The target is the purine-binding chemotaxis protein CheW from Bacillota.

Target sequence: MSIKQLQLVIFGINAELYAIDTQGVKEISRMEDITPIPRTKPYIEGILNLRGQIIPVVCLRKRLGLPERVDDKETRIIIIDFDELRVGLIVDFVSEVITLIDSTLIPAPEVATAAYVAGLCHYNNNLVIVINIEALFAEQHEIVAEIGVGIYAKQ

Starting minibinder sequence: DFISRESLERVLEGIREAARREGVSFDALLRFIRENDRNARDGELRISYDELYDLSKRYIRRVAREGGVSRLRAENLIRDVRAIQLREILRAN

Folding the sequences together gives this model.
């Protein structure tokens, strides 16, 4: 009998483990040179050119209000697609891709649930926060507008 | 942005194992991919990760619509394809 499965990318930020559904993930790359765009929200690091495609890049640490840190060789960019937009997410490291049975996802406590928390799961005796990326970036249309303004100002 | 020959071999082997597990013919899936590879040359696949995923998804969902596998098994296999690709990307990166 088939059971619904989830496939998750496990990544780290500030000593905490997070996960997102693989369905929206297109690529995971090493850090590349990011071109800053003036007058964007603080968590928008700028844009990168990925094989001819211009992709806005977001620092997930800043988006979550976590302390900044210096990028290192473990730093990765997770490239995601949602709602016709391709975005890069800077994370401290990517651990692996796991499969779990959907019904084993633990509901987050109602009182302390941020809208973007889809649930919790266990991975190697650690608690992992599963994030709904669409909910985290509910204002994604503004990301596109912010990048467009910066590009025109530069020209 | 074509998948390297080495990575493609690993990914296709992973998909073969996942297809067997979910009850989808890997040989038929691979045949469909080959027939729809617009960049194929000398019988070799010349395909990106996105194209491989999209073609796999299209074929697997067709099999489910025709009653060859359950919708749940089809969607599990589609998820497996993307996960297999991401694991190879992590390994090669």
């Amino acid at each position: 009998m088939s059971i619904k499965q989830l496939q998750l990318v496990i990544f780290g930020i500030n000593a905490e483990l997070y996960a997102i559904d693989t369905q929206g993930v297109k690529e995971i790359s090493r850090m590349e040179d990011i071109t800053p765009i003036p007058r964007t929200k603080p968590y928008i690091e700028g844009i990168l050119n990925l094989r001819g495609q211009i992709i806005p890049v977001v620092c997930l640490r800043k988006r979550l209000g976590l302390p900044e840190r210096v990028d290192d060789k473990e730093t990765r960019i997770i490239i995601i697609d949602f709602d016709e937009l391709r975005v890069g997410l800077i994370v401290d490291f990517v651990s692996e891709v796991i499969t779990l049975i959907d019904s084993t996802l633990i509901p987050a406590p109602e009182v302390a649930t941020a809208a973007y928390v889809a649930g919790l799961c266990h991975y190697n005796n650690n608690l992992v926060i599963v994030i709904n990326i669409e909910a985290l970036f509910a204002e994604q249309h503004e990301i596109v507008a912010e990048i467009g303004v910066g590009i025109y100002a530069k020209q | 942005d074509f998948i390297s020959r080495e990575s493609l071999e690993r990914v296709l082997e992973g998909i073969r194992e996942a297809a067997r597990r979910e009850g989808v013919s890997f040989d038929a899936l691979l045949r469909f991919i080959r027939e729809n590879d617009r960049n194929a040359r000398d019988g070799e696949l010349r395909i990106s990760y996105d194209e491989l995923y999209d073609l796999s998804k299209r074929y697997i969902r067709r099999v489910a619509r025709e009653g060859g596998v359950s919708r749940l098994r089809a969607e599990n296999l589609i998820r497996d394809v993307r996960a297999i690709q991401l694991r190879e990307i992590l390994r090669a990166n």

Every structure and every effect on binding described here is a computational prediction, not a measurement.

The first mutant, R82A, is predicted to weaken binding greatly relative to the starting design, which serves as the initial template. Arg82, in the binder's fourth helix, lies against target Thr22 and hydrogen-bonds to the backbone of Val25, despite the like charge of nearby Lys26. Alanine has neither the reach nor the donor groups for this role, and the mutant cannot be placed reliably on the target.

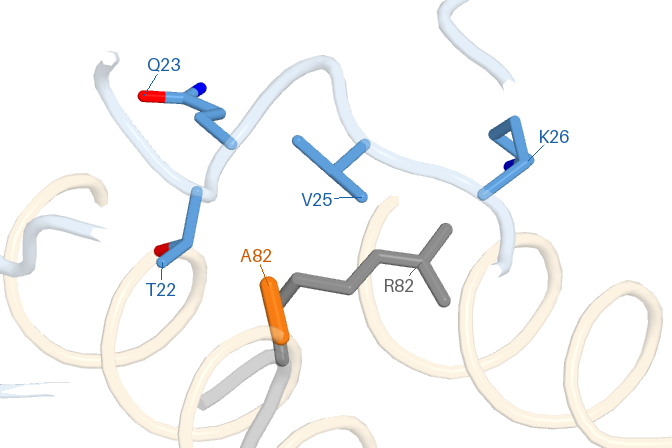
R82A near target Thr22, Gln23, Val25 and Lys26, with the old side chain in gray, the new one in orange and target residues in blue. These views use one predicted model apiece and draw its polar contacts as dashes; only those that persist from model to model count as bonds in the text.

With R82I, predicted affinity is also far lower, and the binding mode is again uncertain. Isoleucine offers more hydrophobic surface than alanine, but its side chain cannot hydrogen-bond to target Val25 either. Together, the two mutants suggest that arginine's long reach and polar tip matter here.

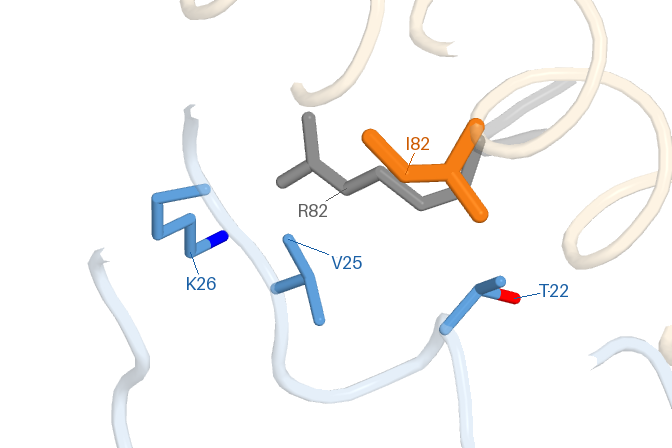
R82I beside target Thr22, Val25 and Lys26.

L86M is predicted to destabilize the complex severely. Binder Leu86, a turn further along the helix, rests on target Thr22 and Val25. Methionine is similarly hydrophobic, yet yields no dependable arrangement of the two chains, so a longer, unbranched side chain may suit this site poorly.

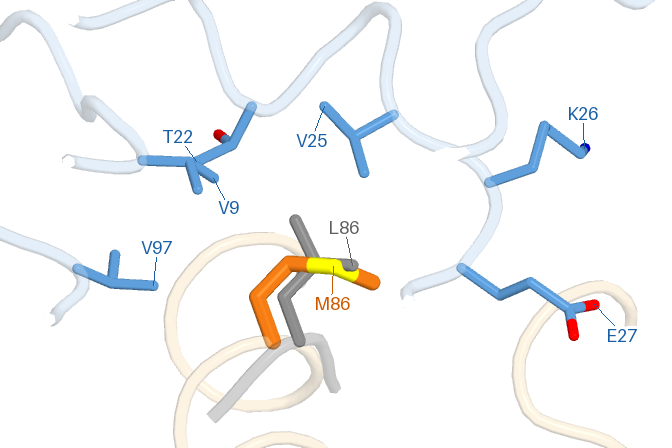
L86M among target Val9, Thr22, Val25, Lys26, Glu27 and Val97.

I89M is expected to be a stronger binder and becomes the template. Near the end of the fourth helix, Ile89 contacts target Ile28, whereas Met89 lies against its strand neighbor Glu27. The flexible methionine may fit well along the aliphatic part of the glutamate, although this exchange of partners does not by itself explain the gain.

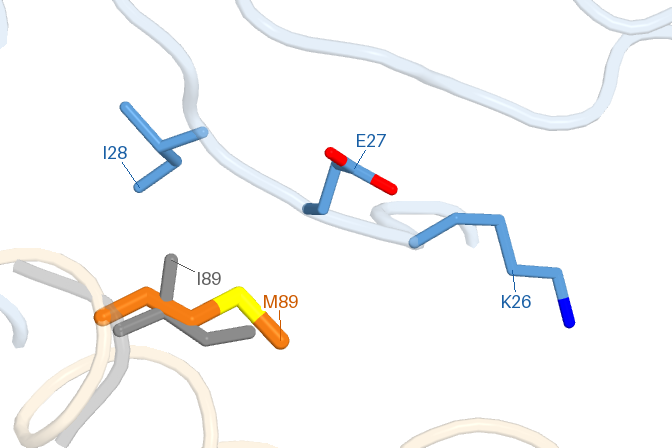
I89M with target Lys26, Glu27 and Ile28.

E22H leaves predicted affinity essentially unchanged and is not retained. Glu22, in the binder's first helix, has no persistent contact with the target, and histidine only grazes target Gln5.

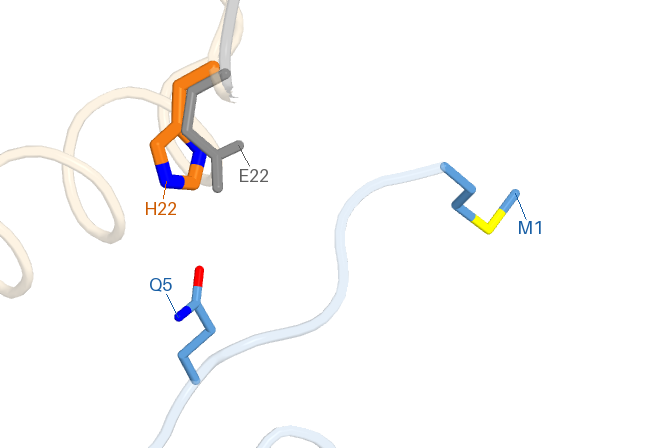
E22H near target Met1 and Gln5.

For L86Y, the predicted effect is strongly negative. In the current template, binder Leu86 contacts target Thr22, Val25 and Ile28, but with tyrosine no credible complex emerges. As with methionine, the side chain probably extends too far for the space available.

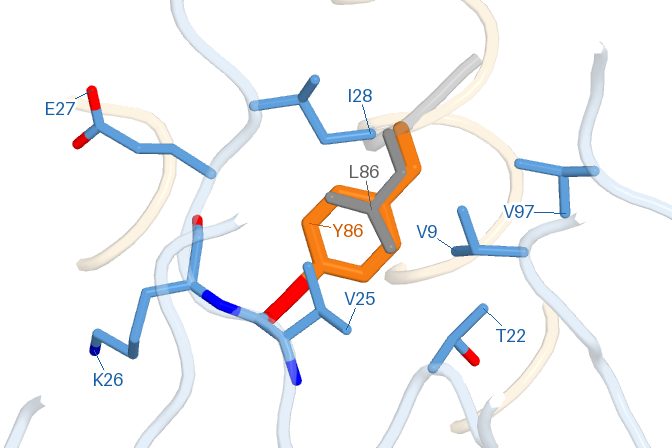
L86Y among target Val9, Thr22, Val25, Lys26, Glu27, Ile28 and Val97.

The double mutant A83L+R87L is expected to be a much weaker binder. In the middle of the fourth helix, Ala83 sits against target Gln7, while Arg87 lies along Val97 and hydrogen-bonds to its backbone and to Thr99. The mutant has no well-defined position on the target. Crowding at 83 and the loss of hydrogen bonding at 87 are both plausible causes, and they cannot be separated here.

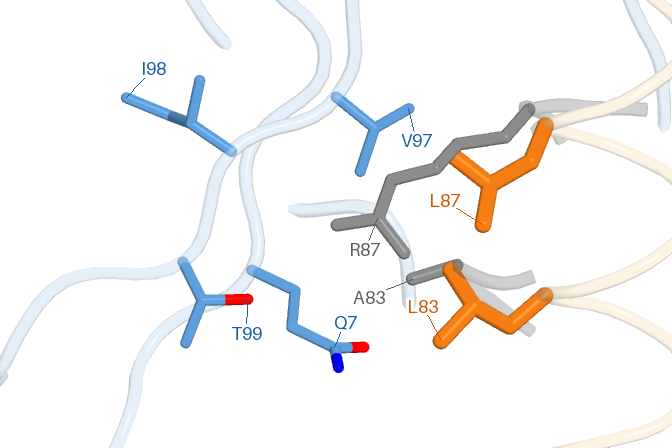
A83L+R87L beside target Gln7, Val97, Ile98 and Thr99.

R79G is predicted to strengthen binding and joins I89M in the template. Arg79, also in the fourth helix, only brushes target Lys4, Gln5, Gln7, Thr22 and Gln23, and glycine retains faint contact with Gln7 and Thr22. Binder Arg87 also loses its hydrogen bond to target Thr99. Glycine usually costs a helix some stability, but removing a bulky side chain that does little, and whose charge lay close to target Lys4 in the starting design, may more than compensate.

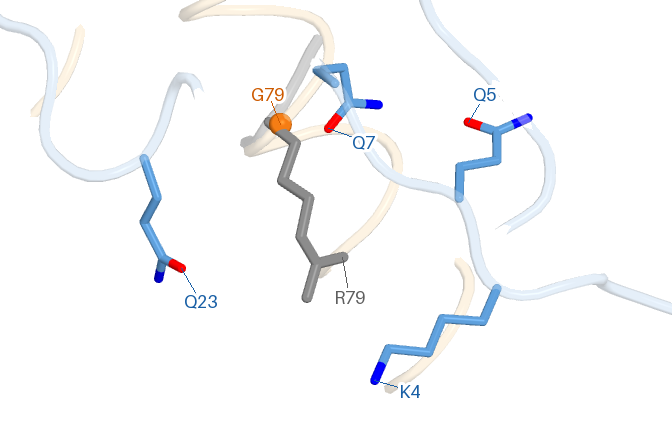
R79G near target Lys4, Gln5, Gln7 and Gln23.

On this template, the predicted effect of E22H is again neutral, and the substitution is set aside. Glutamate and histidine both merely skim target Gln5, consistent with a peripheral position. Binder Leu90 loses contact with target Ile28 at no evident cost.

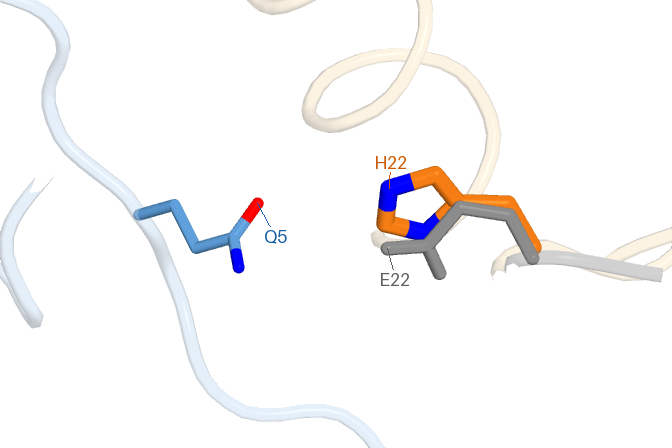
E22H next to target Gln5.

Predicted affinity is higher for R73D+L86V, and both substitutions enter the template. Near the start of the fourth helix, Asp73 hydrogen-bonds to target Ser2, as arginine did. Val86 keeps target Thr22 and Val25 but exchanges Glu27 and Ile28 for Val9 and Val97, a nonpolar cluster that plausibly suits a short, branched residue. Elsewhere, binder Ser70 gains a hydrogen bond to target Ser2, binder Arg82 and Met89 reach target Gln23 and Lys26 respectively, and binder Leu90 parts from target Ile28. Closer seating of the helix could account for the gain, but neither substitution can be credited alone.

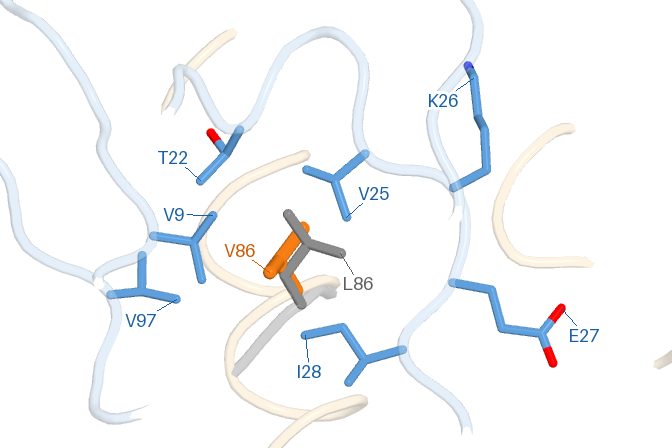
L86V among target Val9, Thr22, Val25, Lys26, Glu27, Ile28 and Val97.

A83W is predicted to weaken binding sharply. Tryptophan keeps alanine's contact with target Gln7, extends to Val97 and Ile98, and hydrogen-bonds to the Ile98 backbone. However, binder Arg87 loses its hydrogen bond to the backbone of target Val97. The large ring apparently disturbs its neighbor, showing that added contacts need not improve a design.

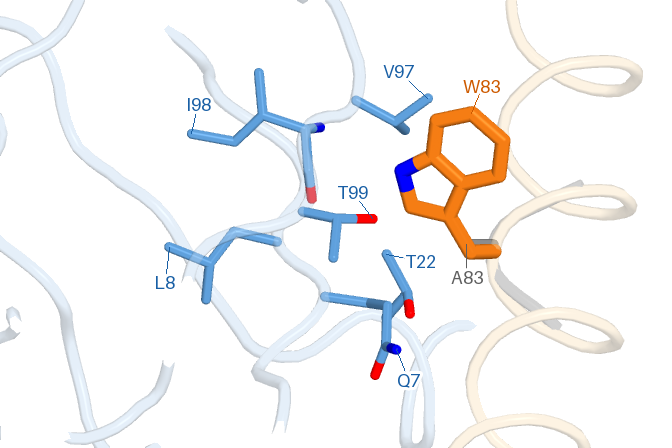
A83W with target Gln7, Leu8, Thr22, Val97, Ile98 and Thr99.

D73E is expected to bind about as well as the template, which keeps aspartate. The longer glutamate makes only glancing contact with target Ser2, and the hydrogen bonds to that residue from binder positions 70 and 73 both disappear. These bonds, at the target's amino-terminal end, therefore seem to contribute little.

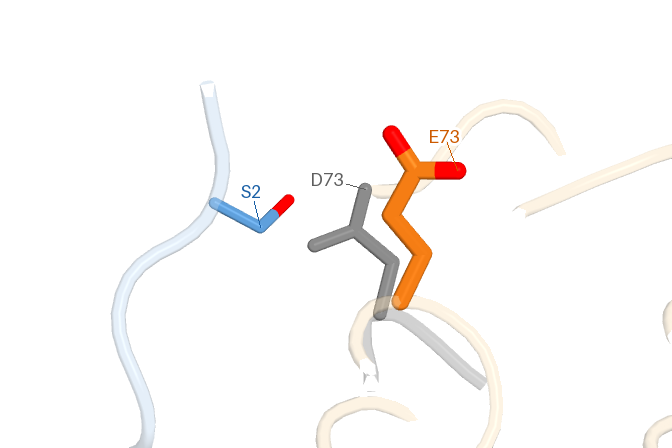
D73E beside target Ser2.

With M89Y, predicted affinity is lower. Binder Met89 now spans target Lys26, Glu27 and Ile28, whereas tyrosine reaches only Lys26 and Glu27. A rigid ring presumably follows this strand less well than a flexible chain.

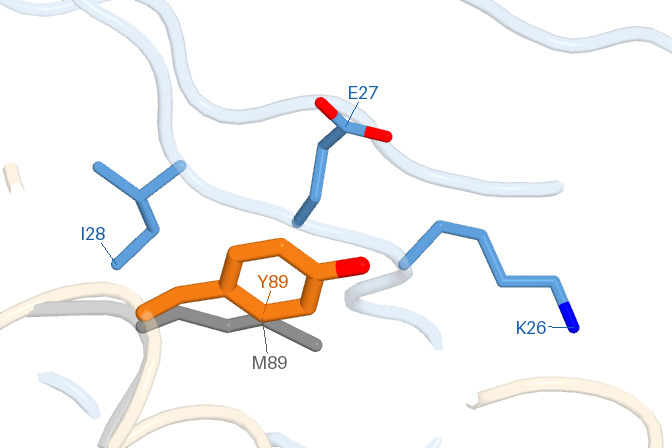
M89Y against target Lys26, Glu27 and Ile28.

G79N+A83V is predicted to destabilize the complex greatly. Asn79 turns glycine's faint approach to target Gln23 into a firm contact, and Val83 adds target Thr22 and Val97 to Gln7. Meanwhile, binder Leu72 leaves target Lys4, binder Asn76 loses its hydrogen bond to the backbone of target Gln5, and binder Asp80 loses its bond to target Gln7. The added bulk may lift this part of the helix away, though the share of each substitution is unknown.

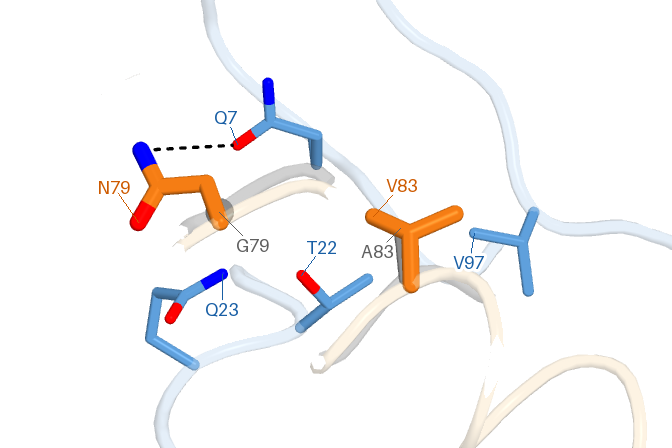
G79N+A83V near target Gln7, Thr22, Gln23 and Val97.

The predicted effect of D80P is large and negative. Binder Asp80 hydrogen-bonds to target Gln7, which proline scarcely reaches. Binder Leu90 regains target Ile28, but the salt bridge from binder Asp50 to target Arg86 is lost, as are the contacts of binder Ser70 and Leu72 with target Ser2 and Lys4. Proline lacks the amide hydrogen that a helix needs, so distortion next to Gly79 could explain such widespread changes.

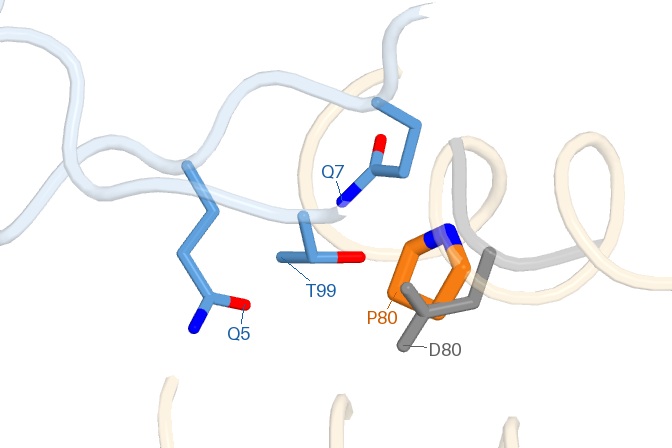
D80P with target Gln5, Gln7 and Thr99.

R87P is expected to be a far weaker binder. Proline still touches target Val97 but cannot make arginine's hydrogen bond to its backbone, and binder Leu90 loses contact with target Glu96. Both the missing bond and strain in the helix may contribute.

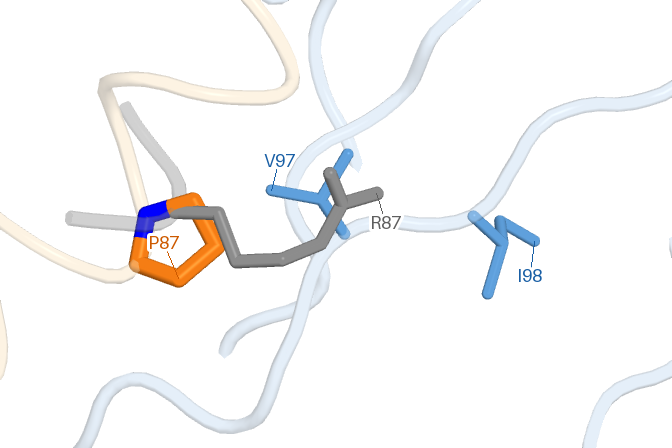
R87P beside target Val97 and Ile98.

L72W+L90F, which alters both ends of the fourth helix, is predicted to weaken binding and is not adopted. Trp72 keeps leucine's contacts with target Ser2 and Lys4 but gives up Ile3. Phe90 adds target Ile28, Ser95 and Val97 to Val94 and Glu96. This broader coverage brings no net benefit, and the contacts do not reveal which substitution is responsible.

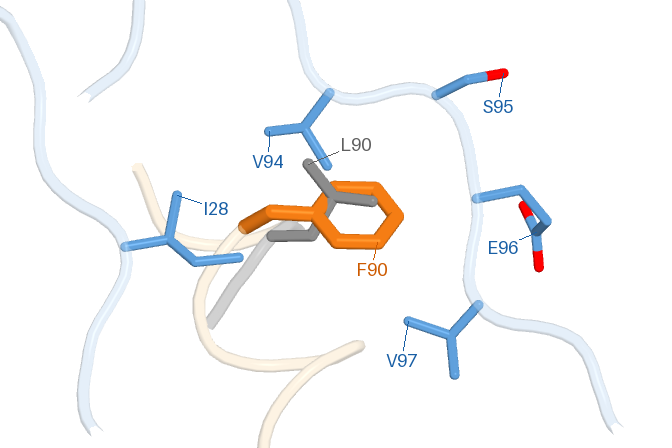
L90F among target Ile28, Val94, Ser95, Glu96 and Val97.

The best design overall is R73D+R79G+L86V+I89M. Its predicted affinity is far higher than that of the starting design, and its interface is modelled with confidence.

Final minibinder sequence: DFISRESLERVLEGIREAARREGVSFDALLRFIRENDRNARDGELRISYDELYDLSKRYIRRVAREGGVSRLDAENLIGDVRAIQVREMLRAN

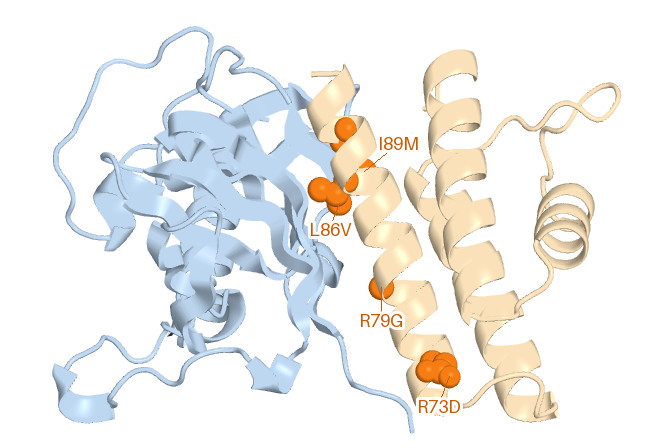
The final complex, with the target in pale blue, the binder in pale orange and the side chains that differ from the start as orange spheres.

Against CheW, the predictions favor an unbroken helix lying close to the target's strands, with polar side chains that engage the exposed backbone. On the binder, Arg82 bonds to the backbone of target Val25 and Arg87 to that of target Val97, while Asp80 pairs with target Gln7. Binder Asn76 and Asn93 add backbone bonds to target Ile3 and Gln5 and to target Ile28, Arg30 and Arg76, respectively, although neither was varied. From the binder's third helix, the likewise untested Asp50 forms salt bridges with target Lys26 and Arg86, and Tyr53 bonds to target Gln23.

Between these polar anchors, the predictions favor small residues: glycine at binder position 79, alanine at 83 and a compact, branched hydrophobe at 86, where valine was tested only alongside Asp73. Flexible methionine suits position 89, and the leucines at 72 and 90 fare better than the aromatic pair tried. Binder positions 22 and 73 appear tolerant. The changes to avoid are removal of either anchoring arginine, added bulk at 83, longer side chains at 86, tyrosine at 89 and proline within the binding helix.